# Mutating a minibinder against a Parabacteroides sigma-70 factor

The target was RNA polymerase sigma-70 factor (Family 1) from Parabacteroides.

Target sequence: MKNGAIISKDLINQLASGDQKAFRSFFDKAYPLIYRFTHYILPHQEDCREVVSEVFYKVWEQREKLPLINDLKAWLYIITRNEAYHYWKQKEKNHTFSINDLPIELAVDPAANDAGIIEEEMVGVYNQAISELPDRCKLIYLMVREEHLSYKEIAEILSISTGTVEQQMHIAIQKIIAIVRKSYPALGVNK

Starting binder: MEFLEDLANMSPQEFEEAMAEYRREFRERARRSGGSSSEEVEFRFEDFFLQQLDAYIRLRRRRR

The two are predicted to dock like this:
């Protein structure tokens, strides 16, 4: 399991003063988190690259405020969410589609990258179950499992209540269990 | 929620056996505590199971 890069207060102060080497170091540390999170929302790599570029542009633009931010990690997820949804909204207007109001309808299917070769029955069944989740609970499930975010952090990042996060996780778990139960006796024995 | 020890080294069969054993222990602890419904106990196990399964799959990918 990979740890996220730690962004020190010294680095943030240097970035706030306009140090371009500090910005490059910040970019290298934050890029994997921002790209991965963007990709959950926007399935195409070209769209992700545009959103990631806009996120880092806004970080540079707002660099003087960064030392005042209490939770920079949460702030980065929030600004990334906002840029991804803004990009999606602009793209939707230009294509004249009528889409529901839920901002996470474009959540990425993590199993799509595994479609070519499935080495184990266990891996295939689990990834398929995740891919079948409705987009909102799929995003929240991935934020818990892949991003290791707490329910409180997810609620803040997505601007929803912790009760809603709990409800969506409950739905996700129930749906995944319904699919994988047939392959895992530990889930079904002695009901 | 805690992870099972030595998850990376388990065979699929060992993983299944460990989860079955943990389910029994989890039910016993919940019964002694007396505070949770059977439905709540099973949901908490299912959440734990999926947490362990997700970690197990990731650890096995790295070993390839």
């Amino acid at each position: 399991m990979k740890n996220g890069a730690i962004i020190s207060k010294d680095l943030i102060n240097q970035l706030a003063s306009g140090d371009q080497k500090a910005f490059r170091s910040f970019f290298d540390k934050a890029y994997p988190l921002i790209y991965r999170f963007t990709h959950y929302i926007l399935p195409h790599q070209e769209d992700c690259r545009e959103v990631v570029s806009e996120v880092f542009y806004k970080v540079w633009e707002q660099r003087e405020k960064l030392p005042l931010i209490n939770d920079l990690k949460a702030w980065l997820y929030i600004i990334t969410r906002n840029e991804a949804y803004h990009y999606w909204k602009q793209k939707e207007k230009n294509h004249t589609f009528s889409i529901n109001d839920l901002p996470i309808e474009l959540a990425v299917d993590p199993a799509a990258n595994d479609a070519g070769i499935i080495e184990e029955e266990m891996v295939g069944v689990y990834n398929q179950a995740i891919s079948e989740l409705p987009d909102r609970c799929k995003l929240i499930y991935l934020m818990v499992r892949e991003e290791h975010l707490s329910y409180k952090e997810i609620a803040e990042i997505l601007s929803i209540s912790t009760g809603t996060v709990e409800q969506q996780m409950h739905i996700a778990i129930q749906k995944i269990i319904a699919i994988v139960r047939k392959s895992y006796p530990a889930l079904g024995v002695n009901k | 929620m805690e992870f099972l020890e030595d998850l990376a080294n388990m065979s699929p069969q060992e993983f299944e056996e460990a989860m079955a054993e943990y389910r029994r222990e989890f039910r016993e602890r919940a019964r002694r505590s007396g505070g949770s419904s059977s439905e709540e106990v099973e949901f908490r196990f299912e959440d734990f199971f999926l947490q362990q399964l997700d970690a197990y799959i990731r650890l096995r990918r790295r070993r390839r």

All structures and binding effects described here are model predictions, not experimental findings.

## 1. E39D

Mutant E39D, assessed against the target, showed a predicted loss in affinity. Neither glutamate nor the shorter aspartate at this site in the binder's second helix made a lasting target contact, so the contacts did not explain the loss. The starting design remained the parent.

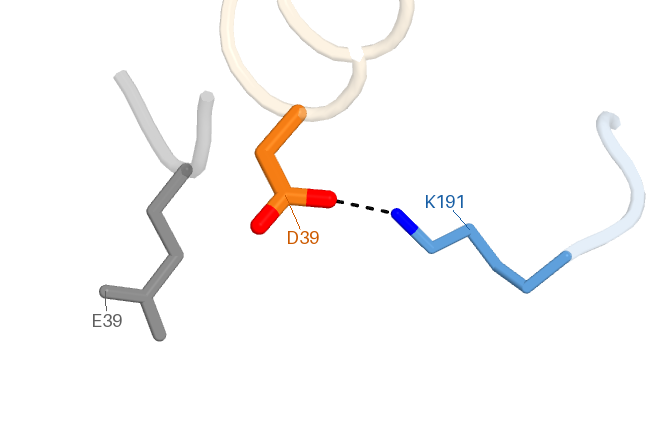
Binder mutation E39D near target K191, with the old side chain gray, the new one orange and the target blue. Only one of the repeated predictions is pictured each time, with dashes for its possible hydrogen bonds; the text follows the consensus of the predictions, so the two can differ.

## 2. L50R/L53I

Per the model, binding after L50R/L53I moved sharply downward from the parent. In the second helix, L50 had rested against target I173, I176 and I177, and L53 against target M122, Y126 and Y184. The mutant could not be placed reliably. Either a charge among the isoleucines or a β-branched side chain at 53 may have spoiled this hydrophobic fit.

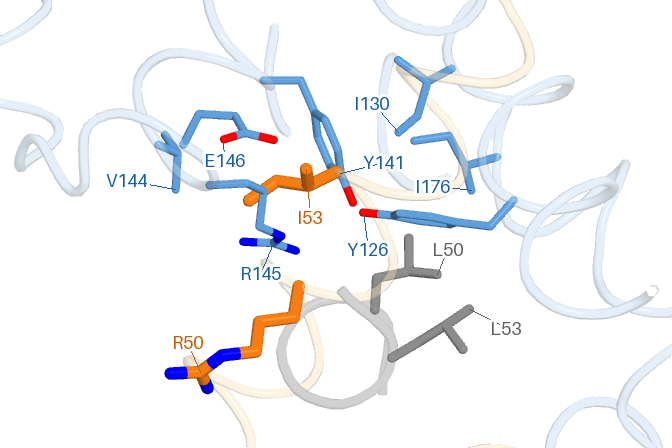
L50R/L53I overlaid on the parent's pose, with target Y126, Y141, R145 and I176.

## 3. E46V

The binder was next given E46V, and its predicted affinity fell steeply. E46, on the second helix, had lain against target I177 and formed a salt bridge with target R181. Valine cannot pair with arginine, which plausibly explains why no dependable binding mode emerged.

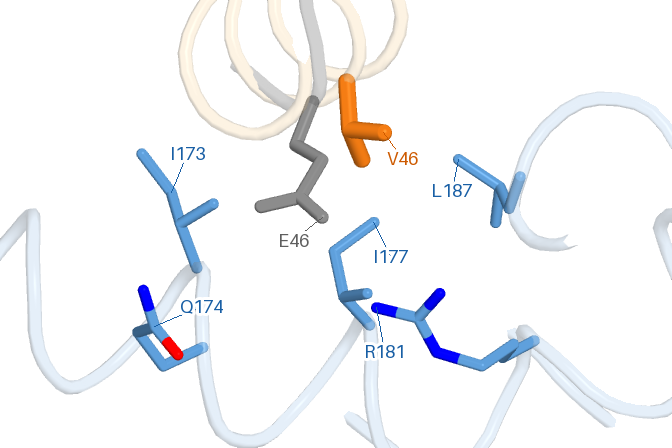
E46V overlaid on the parent's pose, with target I177 and R181.

## 4. L50M/R58I

With L50M/R58I in place, the binder was predicted to underperform the parent badly, and its position became uncertain. Methionine offered a more flexible partner for the target isoleucines around L50, while isoleucine could not reproduce R58's hydrogen bond to the backbone of target R145. Either mutation could have been responsible.

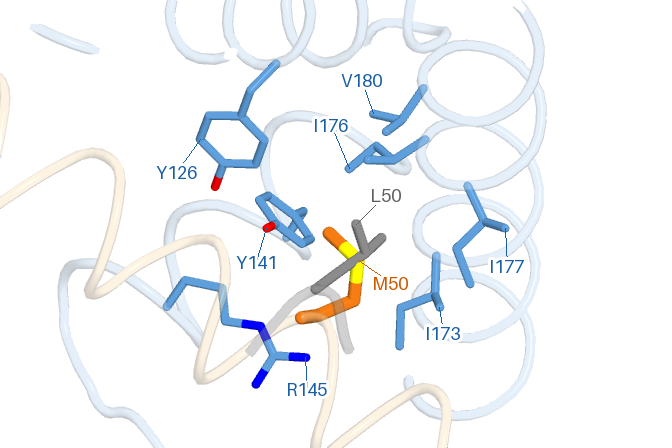
L50M with target I173, I176 and I177.

## 5. F15M/L53M

Mutant F15M/L53M showed a large computed loss in affinity. F15, on the first helix, had only grazed target M122, whereas L53 had nestled against target M122, Y126 and Y184. Both sites stayed hydrophobic, yet the model found no convincing complex.

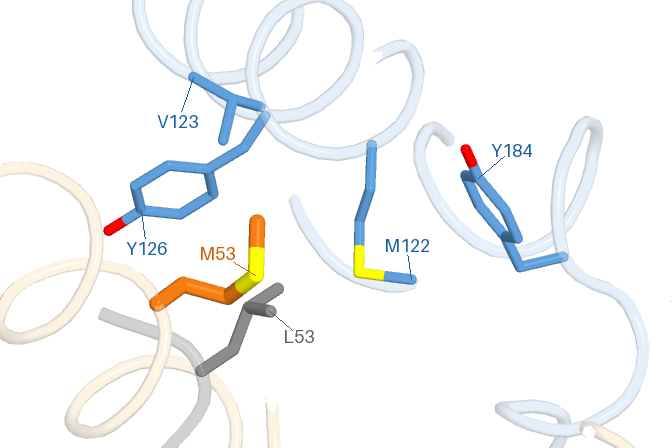
L53M with target M122, Y126 and Y184.

## 6. F15M

Modelled binding after F15M alone also dropped far below the parent's, again without a reliable pose. F15's marginal contact with target M122 hardly explained this, though its ring may have supported the binder's own fold. Since F15M sufficed for a large loss, the previous mutant said little about L53M.

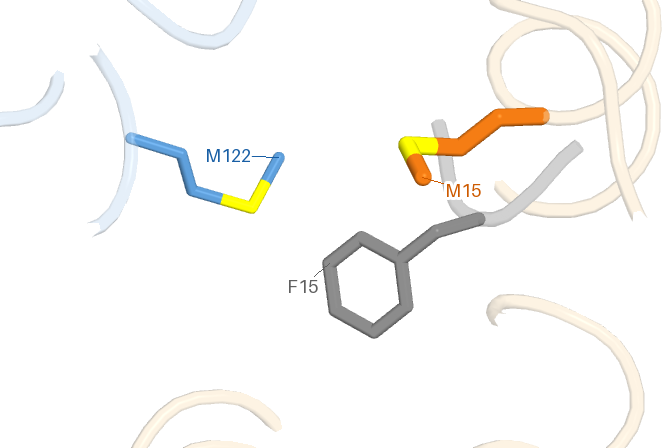
F15M overlaid on the parent's pose, beside target M122.

## 7. R23M/Y56W

When R23M/Y56W was introduced, predicted affinity fell. R23, on the first helix, had leaned on target L187 and hydrogen-bonded to the backbone of target A186 and L187; methionine merely brushed L187 and V189. On the second helix, Y56 had rested on target M122, while tryptophan only skimmed V123.

Binder P12, E16 and F49 gained contacts with target E120, M122 and I177, respectively, but binder F49 and L53 both left target Y184. The gains apparently did not cover the losses, and neither mutation could be singled out.

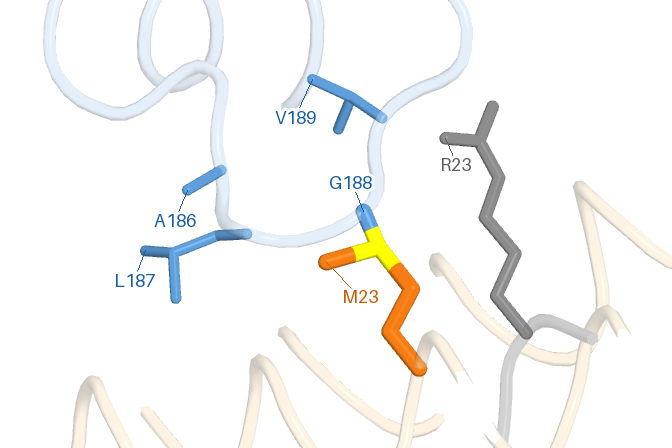
R23M with target A186, L187, G188 and V189.

## 8. R27L/L50M

Carrying R27L/L50M, the binder was predicted to fall well short of the parent, and no trustworthy pose was found. R27, on the first helix, had made only glancing contact with target N190. L50M had now appeared in two large losses, suggesting that the target's isoleucine patch preferred leucine, although the mutation was never tested alone.

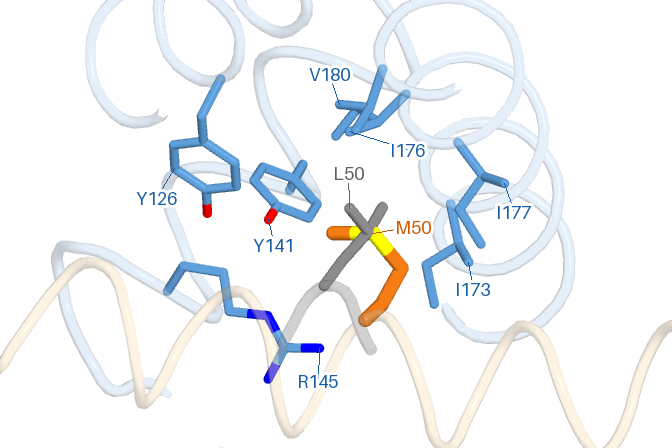
L50M among target Y126, I173, I176 and I177.

## 9. D47W

For mutant D47W, the prediction was a large loss in affinity. D47, on the second helix, had held target R145 through a salt bridge and a backbone hydrogen bond while touching target I173. Tryptophan removed the charge and added considerable bulk, either of which could explain why the binder no longer docked reliably.

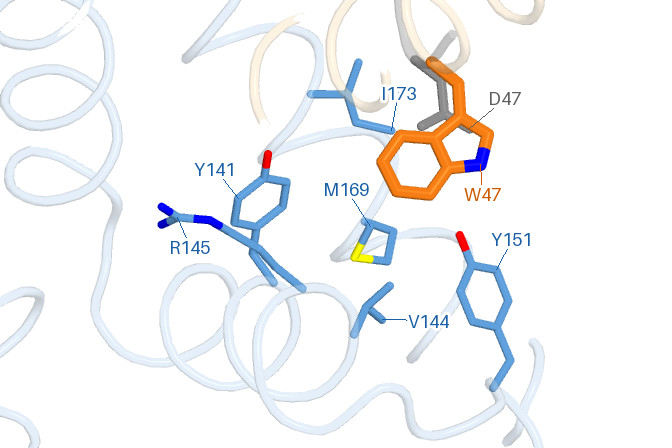
D47W with target R145, Y151 and I173.

## 10. R58L

According to the model, R58L sent binding sharply downward and left the pose unresolved. Leucine could not replace the hydrogen bond from R58 to the backbone of target R145. Together with the mutant containing R58I, this suggested that the site, near acidic target E146, favored a polar, positive side chain.

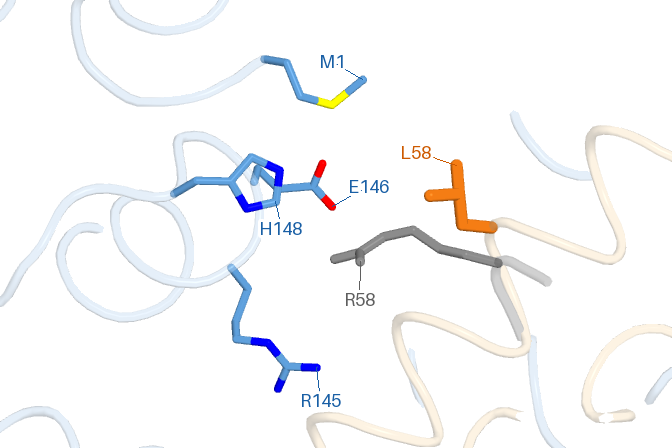
R58L with target R145, E146 and H148.

## 11. Q51A

The binder was modified by Q51A, and its predicted affinity rose. Glutamine at this second-helix site had scarcely reached target R145, whereas alanine sat against it. The small methyl group probably allowed a closer fit, and alanine's preference for helices may also have helped. This mutant became the parent.

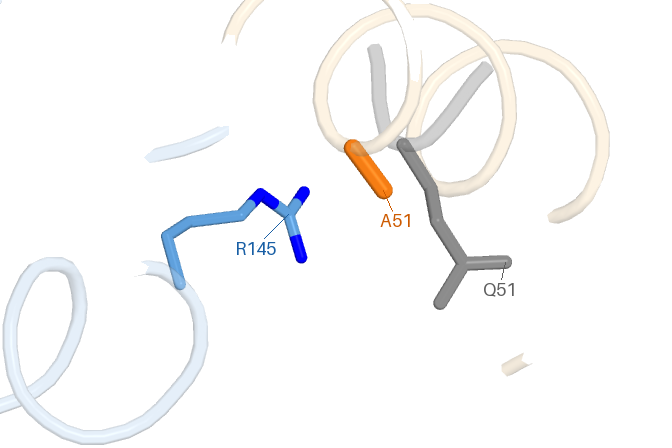
Q51A beside target R145.

## 12. E16I/E46L

With E16I/E46L added, the binder was expected to bind far more weakly than the new parent, and its placement was uncertain. E16, on the first helix, had contacted target Y184 and P185 and hydrogen-bonded to the backbone of target A186. Both mutations removed polar groups, so the blame could not be assigned. Still, leucine at 46, like valine earlier, could not form the salt bridge to target R181.

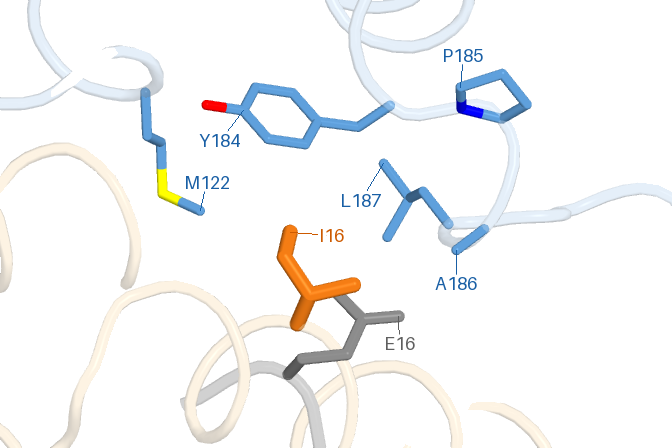
E16I with target Y184, P185 and A186.

## 13. E39D/D54S

Mutant E39D/D54S showed a predicted gain in affinity. D54, on the second helix, had hydrogen-bonded to target Y126 but sat close to the like charge of target E146. Serine kept the packing against target Y126 and R145 and hydrogen-bonded to E146 instead. Binder R58 lost its bond to the R145 backbone, so that particular bond appeared dispensable.

Position 39 still made no lasting contact, and E39D alone had been unfavorable. Relief of charge repulsion by D54S was therefore the likelier cause, though it was not tested separately. Both mutations joined Q51A in the parent.

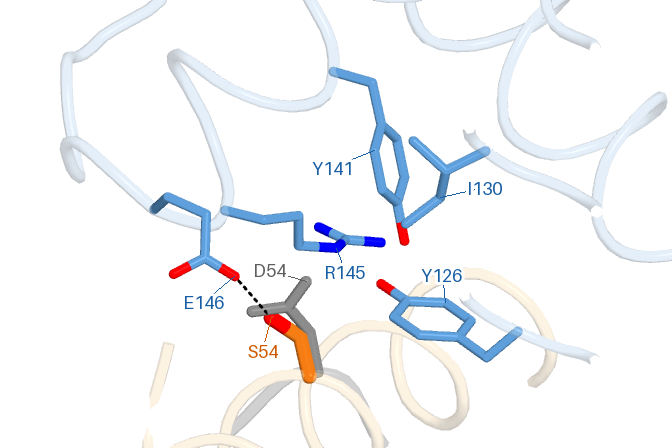
D54S with target Y126, R145 and E146.

## 14. P12E/D47E

Computed binding after P12E/D47E moved far below the parent's. P12, on the first helix, had packed against target I118 and E119; glutamate hardly touched I118. E47 kept the contact with target I173 but lost the salt bridge and hydrogen bond to target R145, suggesting that length mattered as well as charge.

The binder also shifted. Its F15 settled against target M122 and Y184, while its E16 gave up target Y184, P185 and the backbone bond to A186, merely packing against A186 instead.

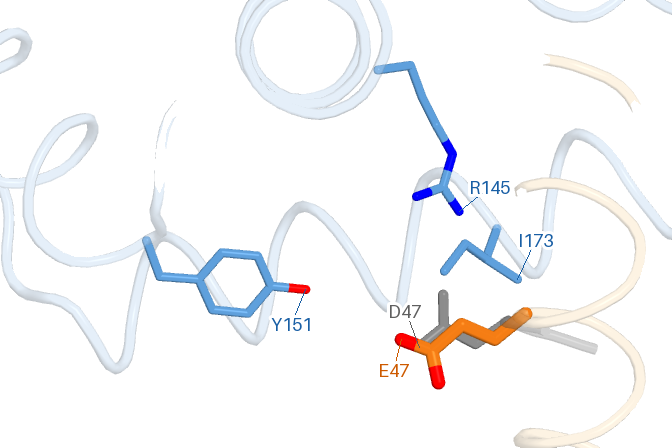
D47E with target R145, Y151 and I173.

## 15. P12E/R63A

With the mutations P12E/R63A, predicted affinity fell steeply. Position 63, at the end of the second helix, had no lasting target contact before or after. E12 again only grazed target I118, and the binder again shifted: its F15 met target M122, Y184 and L187 as its E16 lost hold of target Y184, P185 and A186.

The repeated pattern pointed to P12E, though it was never isolated. Glutamate may have been repelled by target E119 where proline had fitted.

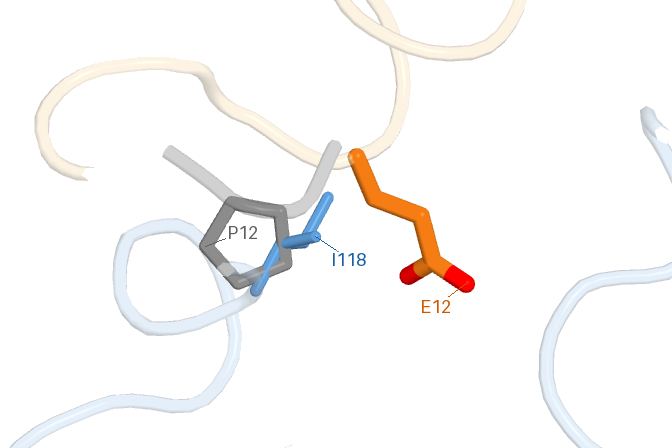
P12E near target I118, with the parent overlaid on the new pose.

## What the predictions favor

The best design was E39D/Q51A/D54S, with a confidently modelled interface and predicted binding far better than the start's.

Final binder: MEFLEDLANMSPQEFEEAMAEYRREFRERARRSGGSSSDEVEFRFEDFFLAQLSAYIRLRRRRR

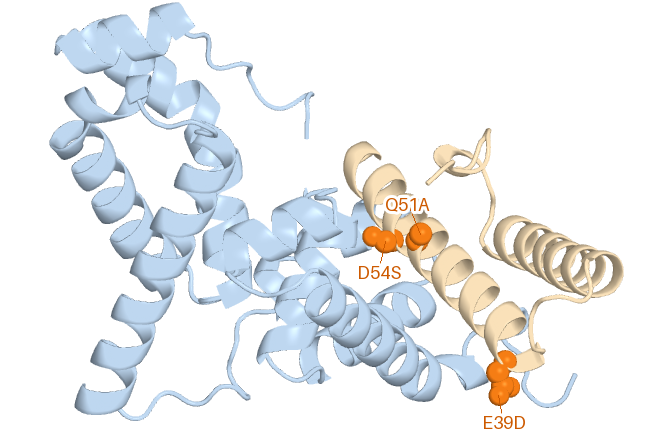
The final complex, with the target pale blue, the binder pale orange and the side chains changed by E39D/Q51A/D54S as orange spheres.

The predictions favored a hydrophobic center on the binder's second helix, with L50 against target Y126, I173, I176 and I177, and L53 against target M122, Y126 and Y184. Binder F43, F45, F49, Y56 and I57 extended this surface, although only Y56 among them was varied.

Around that center, the model favored matched charges: binder E46 with target R181, the short D47 with target R145, and R58 with target E146, a salt bridge present in the final complex. Small side chains suited the neighboring sites, with alanine at binder position 51 and, probably, a neutral hydrogen-bonding serine at 54.

On the first helix, the predictions supported keeping F15, along with P12 against target I118 and E119, and E16 and R23 bonded to the target backbone around A186. They argued against replacing the paired charges with hydrophobic residues, altering the central leucines, or placing acidic side chains beside target E119 or E146.